# Fitting a helical minibinder to an HsdR N-terminal domain protein

A binder for this site must cover hydrophobic side chains while accommodating the polar and charged groups beside them, on a surface built from helix, strand and loop. The target is a type I restriction enzyme HsdR N-terminal domain-containing protein from Cytophagales, and the binder is a 68-residue miniprotein. All structures and outcomes here are computed predictions, with no binding measured.

Target sequence: MSNKLTLNLPSFDYKIKQENGRPYILDVIRKKYIILEPEEWVRQHFIHYMLTSGYPKSLLKIERGHKYNTMAKRSDILAFSREGTPYLLVECKSPDVPITQKVFEQVANYNRIIKAPFLAVTNGMEHYFCKINFETNSFQMLDNLPAYC

Starting binder: SKEKIFLALFSIISNYFLEQASEEEKEKIMKNSLKSFTPKQLKAVRKYLEENIDEKYSKQYLEVLKKL

Computed backbone of the complex, before any changes:
Amino acid sequence: MSNKLTLNLPSFDYKIKQENGRPYILDVIRKKYIILEPEEWVRQHFIHYMLTSGYPKSLLKIERGHKYNTMAKRSDILAFSREGTPYLLVECKSPDVPITQKVFEQVANYNRIIKAPFLAVTNGMEHYFCKINFETNSFQMLDNLPAYC
Amino acid sequence: SKEKIFLALFSIISNYFLEQASEEEKEKIMKNSLKSFTPKQLKAVRKYLEENIDEKYSKQYLEVLKKL
């Protein structure tokens, strides 16, 4: 795996296989091998970061499907509370994609529908977290991944 | 920098809440948002609003900020 970028995320015990000359990485949430691309490398690292941080595996959903031309067509990772409501919405980008206003615009627009109280955006090298308070219509930046409560 | 990302989020999330609000609710929403910030964040937001005075809500935010 000489060409894999080292991310600013905890390492994990990943599984990679080759099929038709292309690498695939095991996704433990969807329980299948997914084509390994730079963004997928970030997503799989972030999933495991959430798991080792106490997020229940059964309450994570990966919402990457076919691309549609709709506003806020999907998030990368959605974590649910134990009550079954949205908790954390995560947008993953490739490591070479800067985290800009437009990236936040994408996830925030999708969150108008999802209404998760926590947002995260990551390219595997930089990570930004915020908490949205829907009662006071305010937000605050967080330094770290929100604790799972 | 963290300040630049904070200002970007302020702009995006502010628009999100204000787009859904009636005119009567907008001042209250702006006030609540500004009150949630630290003094350092408020200084950054004021400068941002002054530098972007032509943005949709900047003038309204500056008027609310004067009342705090």

Below, residues numbered 99 and above belong to the target, and lower numbers to the binder. Each variant is made from the best design so far, called the parent, and compared with it.

## Helix 1 and its supporting residues

The first variant combines K2→R and I12→T, both in helix 1. K2 forms a salt bridge with D143, and I12 lies against F104 and E105. The pair is computed to be favorable and becomes the parent. R2 keeps the salt bridge and also reaches M141, while T12 meets E105 and A108. A small polar residue may suit the neighborhood of E105, but either substitution could be responsible.

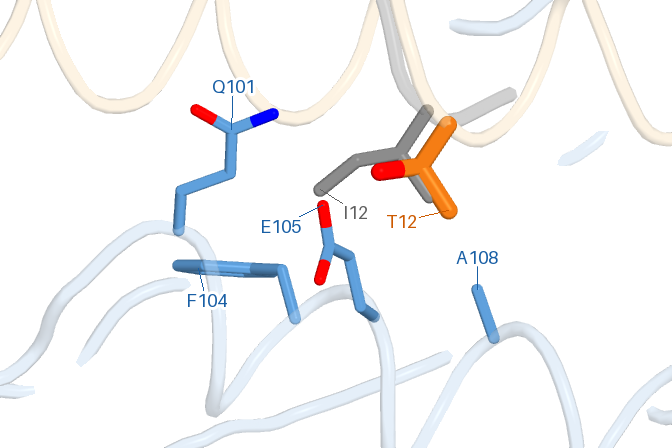
I12→T beside target Q101, F104, E105 and A108, with the old side chain gray, the new one orange and the target's residues blue. Only one of the repeated predictions is pictured each time, with dashes for its possible hydrogen bonds; the text goes by what most predictions agree on, which may be fewer bonds.

Next come F10→I and I29→L. F10 rests on F139, and I29, in helix 2, touches N137. This variant is computed to be strongly unfavorable and yields no reliable model of the complex. Losing an aromatic partner for F139 is a plausible cause, though the two changes cannot be separated.

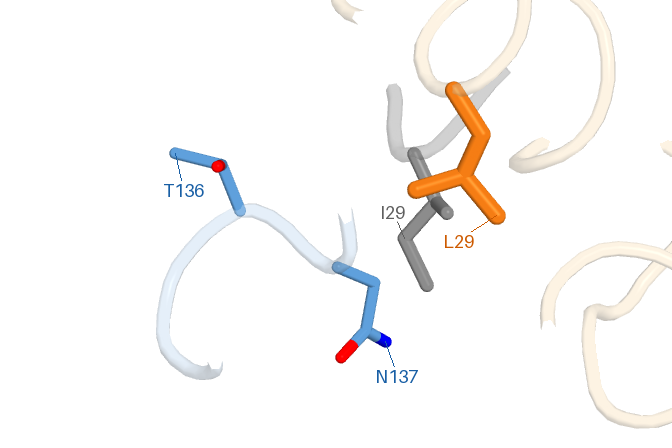
I29→L near target T136 and N137.

I29→V alone shortens the side chain touching N137. The change is computed to be neutral, so the parent keeps I29. Valine maintains the contact, suggesting that the extra carbon contributes little.

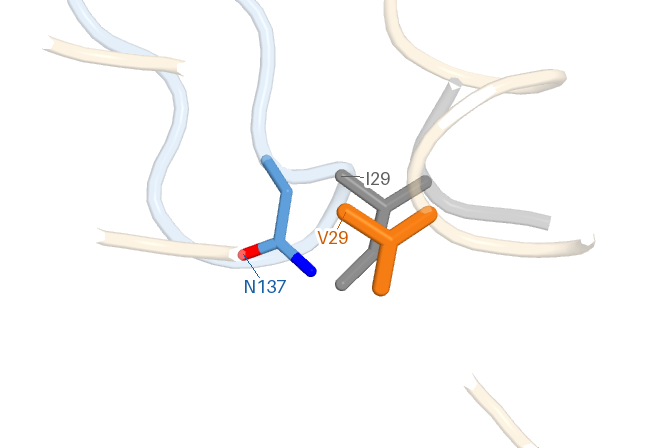
I29→V beside target N137.

F17→L and F37→L replace two rings. F17 covers I132, F134, N137 and S138, while F37 reaches F139 from a loop. The combination is computed to be unfavorable. L17 trades I132 and F134 for F139, and L37 has no lasting contact. T12 gains a hydrogen bond to Q101, but F6 and L9 lose F139, so the smaller side chains may let the binder shift on the strands.

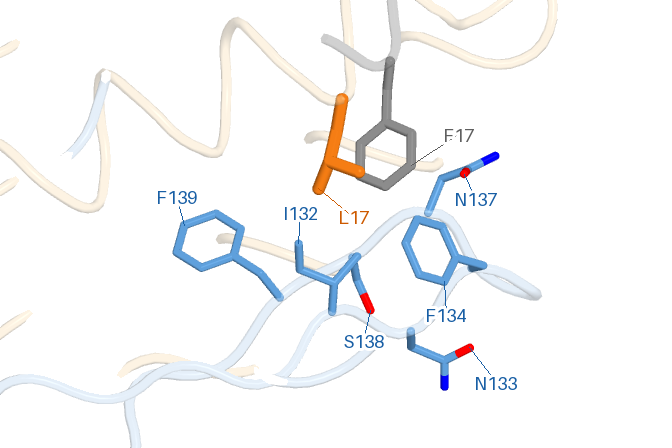
F17→L among target I132, F134, N137, S138 and F139.

## The central face of helix 1

L9→Y alters a residue surrounded by F104, C130, F139 and M141. The result is computed to be strongly unfavorable. Tyrosine touches the same residues, so the contacts alone do not explain it. Its ring may crowd this hydrophobic pocket, or its hydroxyl may be buried without a partner.

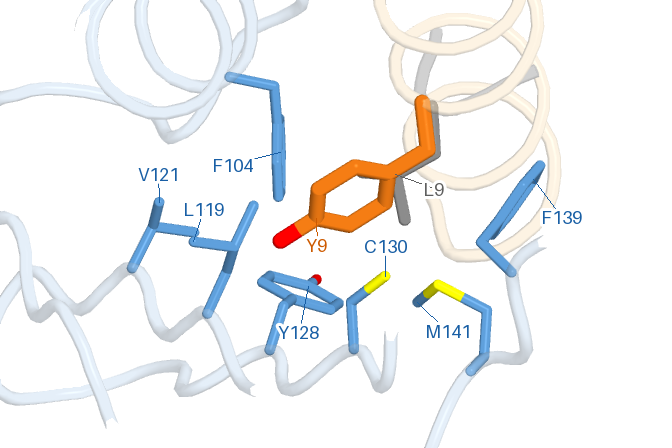
L9→Y among target F104, C130, F139 and M141.

Y16→Q replaces a ring that lies against R112 in the parent. This substitution is computed to be favorable and is carried forward. Q16 retains R112 and adds A108, and later models show it hydrogen bonding to N109 and the A108 backbone. A flexible, neutral amide probably matches this polar part of the target helix better than a ring does.

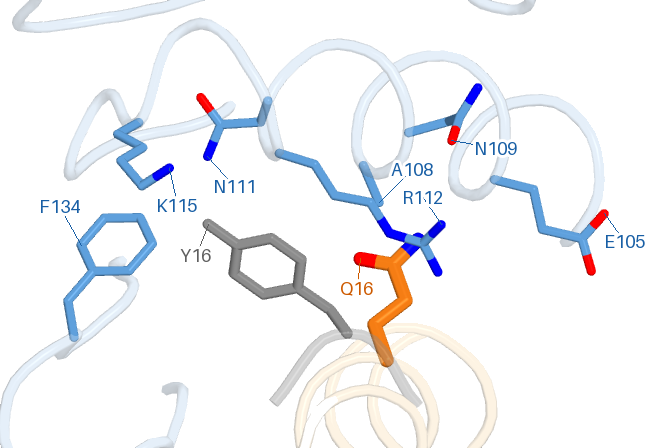
Y16→Q near target A108, N109 and R112.

L9→E and S36→K introduce charges, one in the pocket between F104 and F139, the other where serine grazes S138 and F139. Together they are computed to be strongly unfavorable, and the binder has no dependable placement. Stripping water from a carboxylate in a hydrophobic pocket is the likely cost, although K36 may contribute.

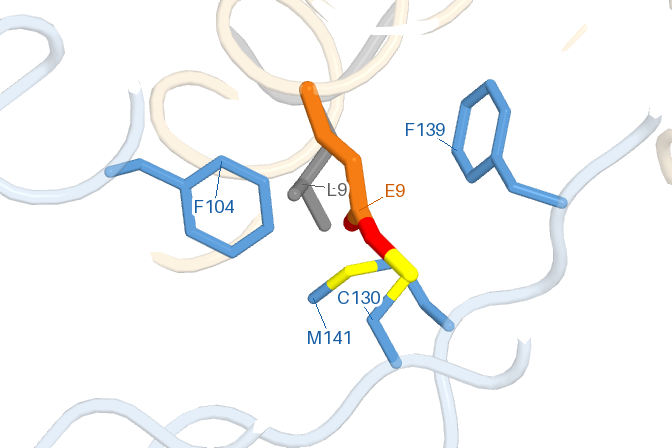
L9→E among target F104, C130, F139 and M141.

S14→W enlarges a residue that only brushes F139. It is computed to be strongly unfavorable. The tryptophan finds no consistent contact with the target, and F17 loses S138. The bulky ring may disturb neighboring side chains while adding no interface of its own.

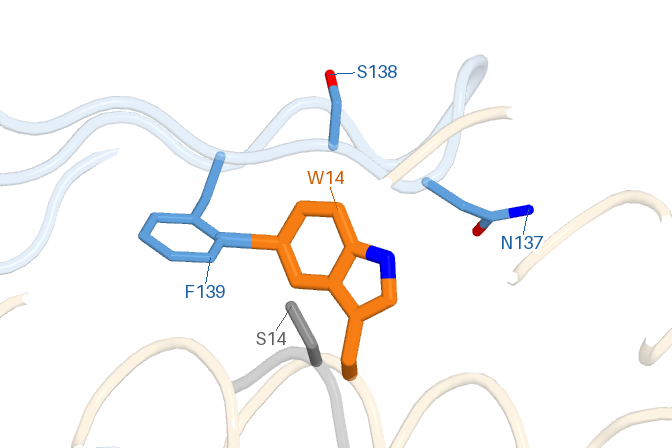
S14→W near target N137, S138 and F139.

I13→L is paired with Q20→D. In the parent, I13 contacts F139 and Q20 lies at the fringe of R112. This variant is computed to be favorable and becomes the parent. L13 spans I132 and F139, whereas D20 makes no persistent contact. F17 loses F134, and S11 loses a hydrogen bond to Q101. Leucine's shape and helix preference may help, but its effect is not isolated from that of D20.

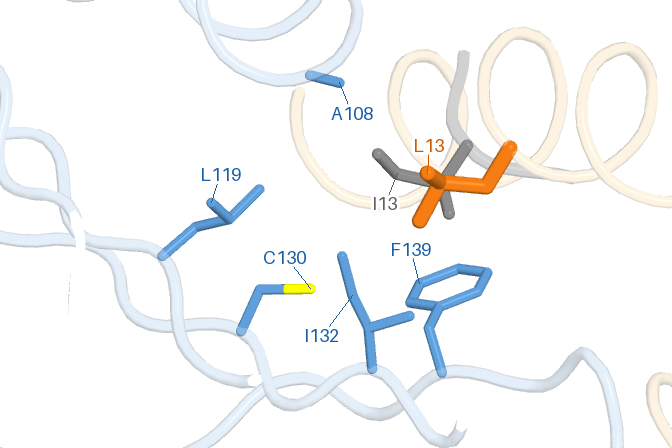
I13→L near target C130, I132 and F139.

## The flanks of the helix 1 interface

T12→Y and F17→R change residues that touch, respectively, A108 and the patch of I132, N137 and S138. The pair is computed to be strongly unfavorable, with no trustworthy bound arrangement. Tyrosine may be too large against the target helix, and arginine may be a poor cover for I132. Either could account for the result.

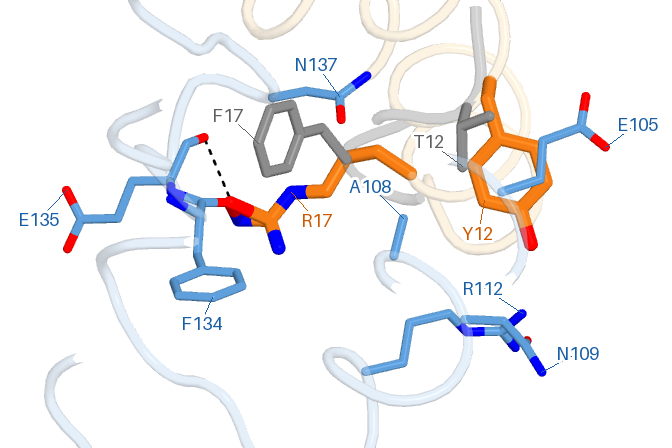
T12→Y and F17→R near target E105, A108, R112, F134 and N137.

In the next variant, I5→L accompanies E19→N. I5 sits among I99, F104, Y128 and M141, and E19 forms a salt bridge with R112. The outcome is computed to be unfavorable. L5 gains T100 but loses M141, as does R2, and N19 no longer engages the target. Both the altered packing and the missing charge pair could matter.

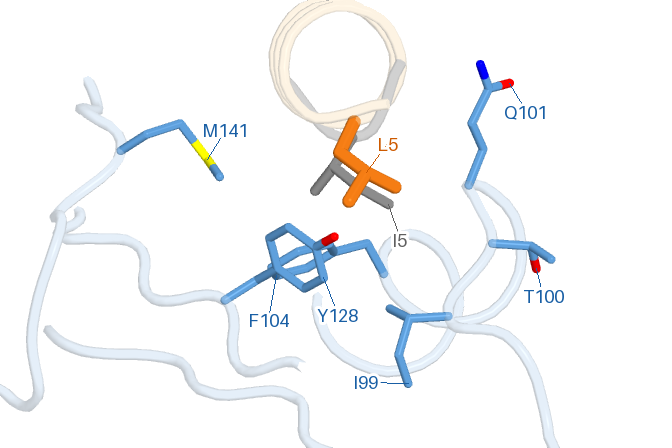
I5→L among target I99, T100, F104, Y128 and M141.

F6→Y and F17→W enlarge two aromatic residues. F6 covers F139 and M141, while F17 meets I132, N137 and S138. These substitutions are computed to be strongly unfavorable. Y6 loses F139, W17 loses I132, and R2 and I5 lose M141. A new salt bridge from D20 to R112 apparently cannot make up for the disrupted hydrophobic packing.

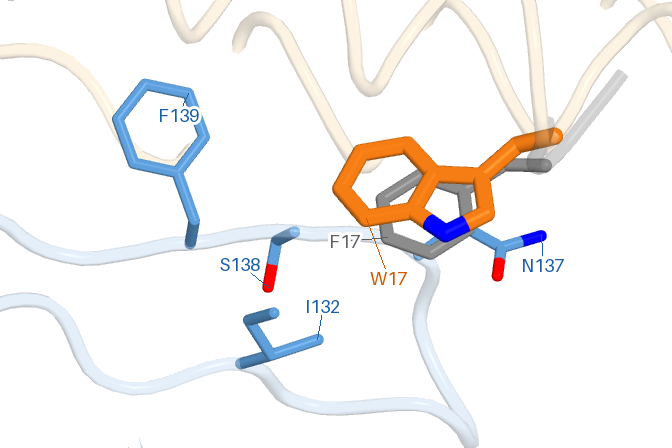
F17→W near target I132, N137, S138 and F139.

I5→L returns, now with Q16→E. I5 contacts I99, F104, Y128 and M141, while Q16 lies on R112 and hydrogen bonds to N109 and the A108 backbone. The variant is computed to be strongly unfavorable. L5 gains T100 but loses I99 and M141. E16 still touches R112, yet forms no salt bridge and loses both hydrogen bonds. Glutamate cannot donate to a backbone carbonyl as glutamine can, which may add to any cost of L5.

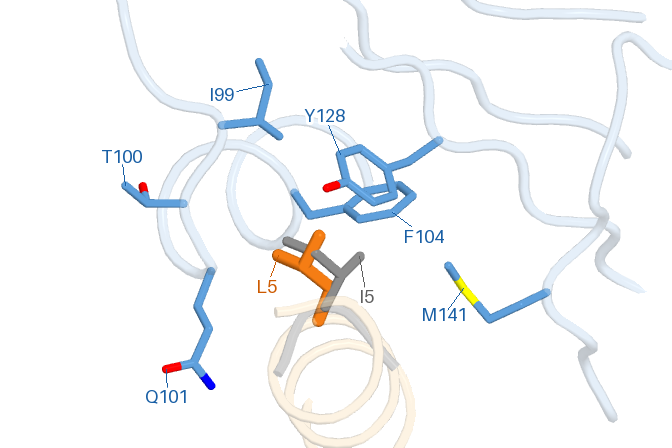
I5→L beside target I99, T100, F104, Y128 and M141.

## The first turns of helix 1 and the edge of helix 2

K4→L changes a residue with no regular target contact, and A8→F one that touches Q101. The pair is computed to be neutral and is not carried forward. L4 stays out of the interface, while F8 spreads over T100, Q101 and F104. I5 loses I99, so the new packing may simply be offset elsewhere.

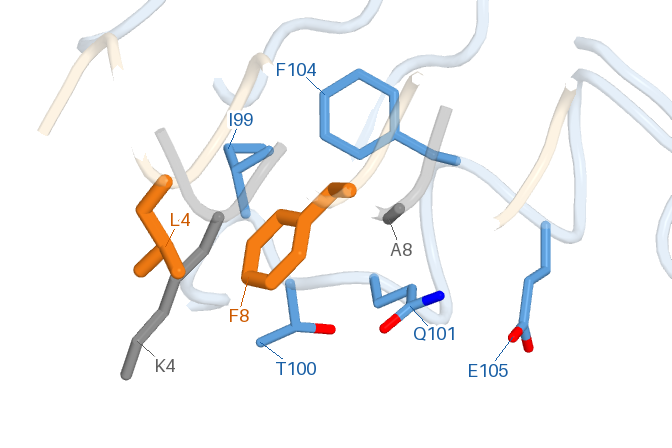
K4→L and A8→F near target I99, T100, Q101 and F104.

S1→T comes with L9→N. S1 skims Y128, and L9 now contacts F104, C130 and F139. This combination is computed to be strongly unfavorable. T1 remains just as peripheral, while N9 keeps the two rings but loses C130. An amide buried among nonpolar groups is the more likely cause, though it is not tested alone.

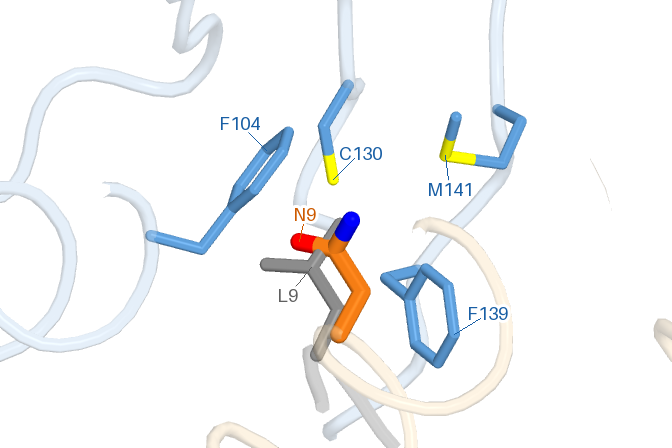
L9→N among target F104, C130, F139 and M141.

F6→Y by itself adds a hydroxyl to the ring on F139 and M141. The substitution is computed to be strongly unfavorable. Y6 leaves F139, touches Y128 and hydrogen bonds to the L142 backbone. R2 gains a hydrogen bond to the H127 backbone but loses its salt bridge to D143, and both R2 and I5 lose M141. Satisfying the hydroxyl appears to displace more useful interactions. This change alone could explain the earlier result with F17→W.

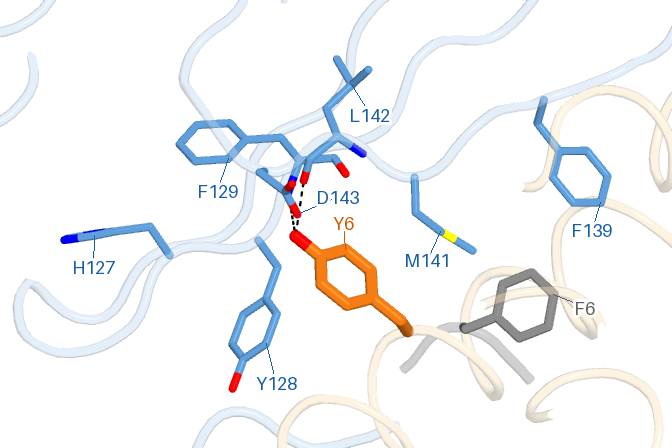
F6→Y near target Y128, F139, M141, L142 and D143.

L9→A is combined with S33→Q. L9 contacts F104, C130 and F139, while S33, in helix 2, makes only glancing contact with N137 and S138. The variant is computed to be favorable, and both substitutions are kept. Q33 lies along S138 and F139 and hydrogen bonds to the F139 backbone. A9 loses C130 but retains both rings, and T12 and L13 now reach F104, although I5 loses F104 and M141. Alanine may let the helix settle without burying a polar group, or the gain may come from Q33.

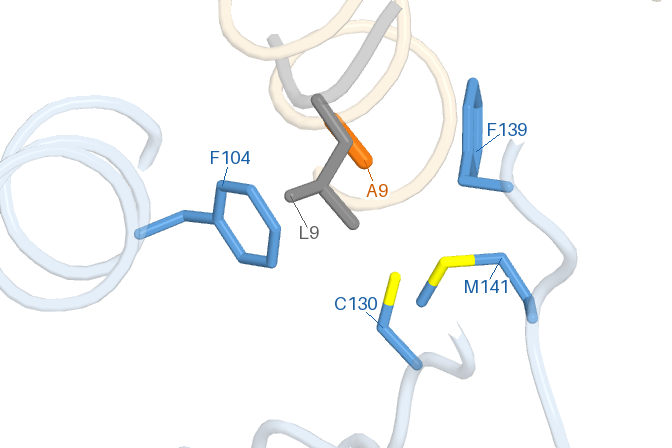
L9→A among target F104, C130, F139 and M141.

## What the target asks of a binder

This last variant is the best overall. It carries K2→R, L9→A, I12→T, I13→L, Y16→Q, Q20→D and S33→Q. Its modelled interface is confident, and it is computed to be far more favorable than the starting design.

Final binder: SREKIFLAAFSTLSNQFLEDASEEEKEKIMKNQLKSFTPKQLKAVRKYLEENIDEKYSKQYLEVLKKL

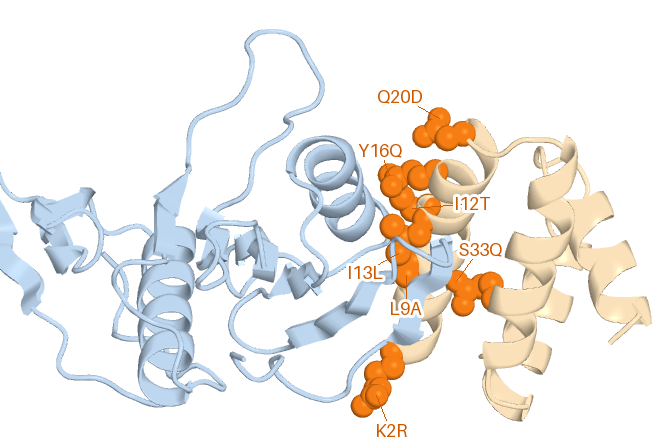
The final complex, with the target pale blue, the binder pale orange and side chains that differ from the start shown as orange spheres.

The predictions favor a nonpolar face on helix 1, centered on the target's F104 and F139. Binder F6, F10 and L13 meet F139 with help from F37, while I5 covers I99 and Y128, and F17 reaches I132. The evidence for phenylalanine is clearest at position 6, since positions 10, 17 and 37 change only in pairs. Position 9 appears to need a nonpolar side chain of modest size, leucine or, alongside Q33, alanine.

Around this face, the predictions favor polar residues with suitable partners: arginine at position 2 for D143, threonine at 12 beside E105, and glutamine at 16 and 33 for hydrogen bonds to the target backbone. Of these, only the benefit of Q16 is shown in isolation.

The models argue against tyrosine at positions 6 and 9, tryptophan at 14 and, less directly, charged or amide groups at 9 and leucine at 5. Added bulk at position 8 brings no evident gain, so matching the shape and polarity of each patch appears to matter more than covering extra surface.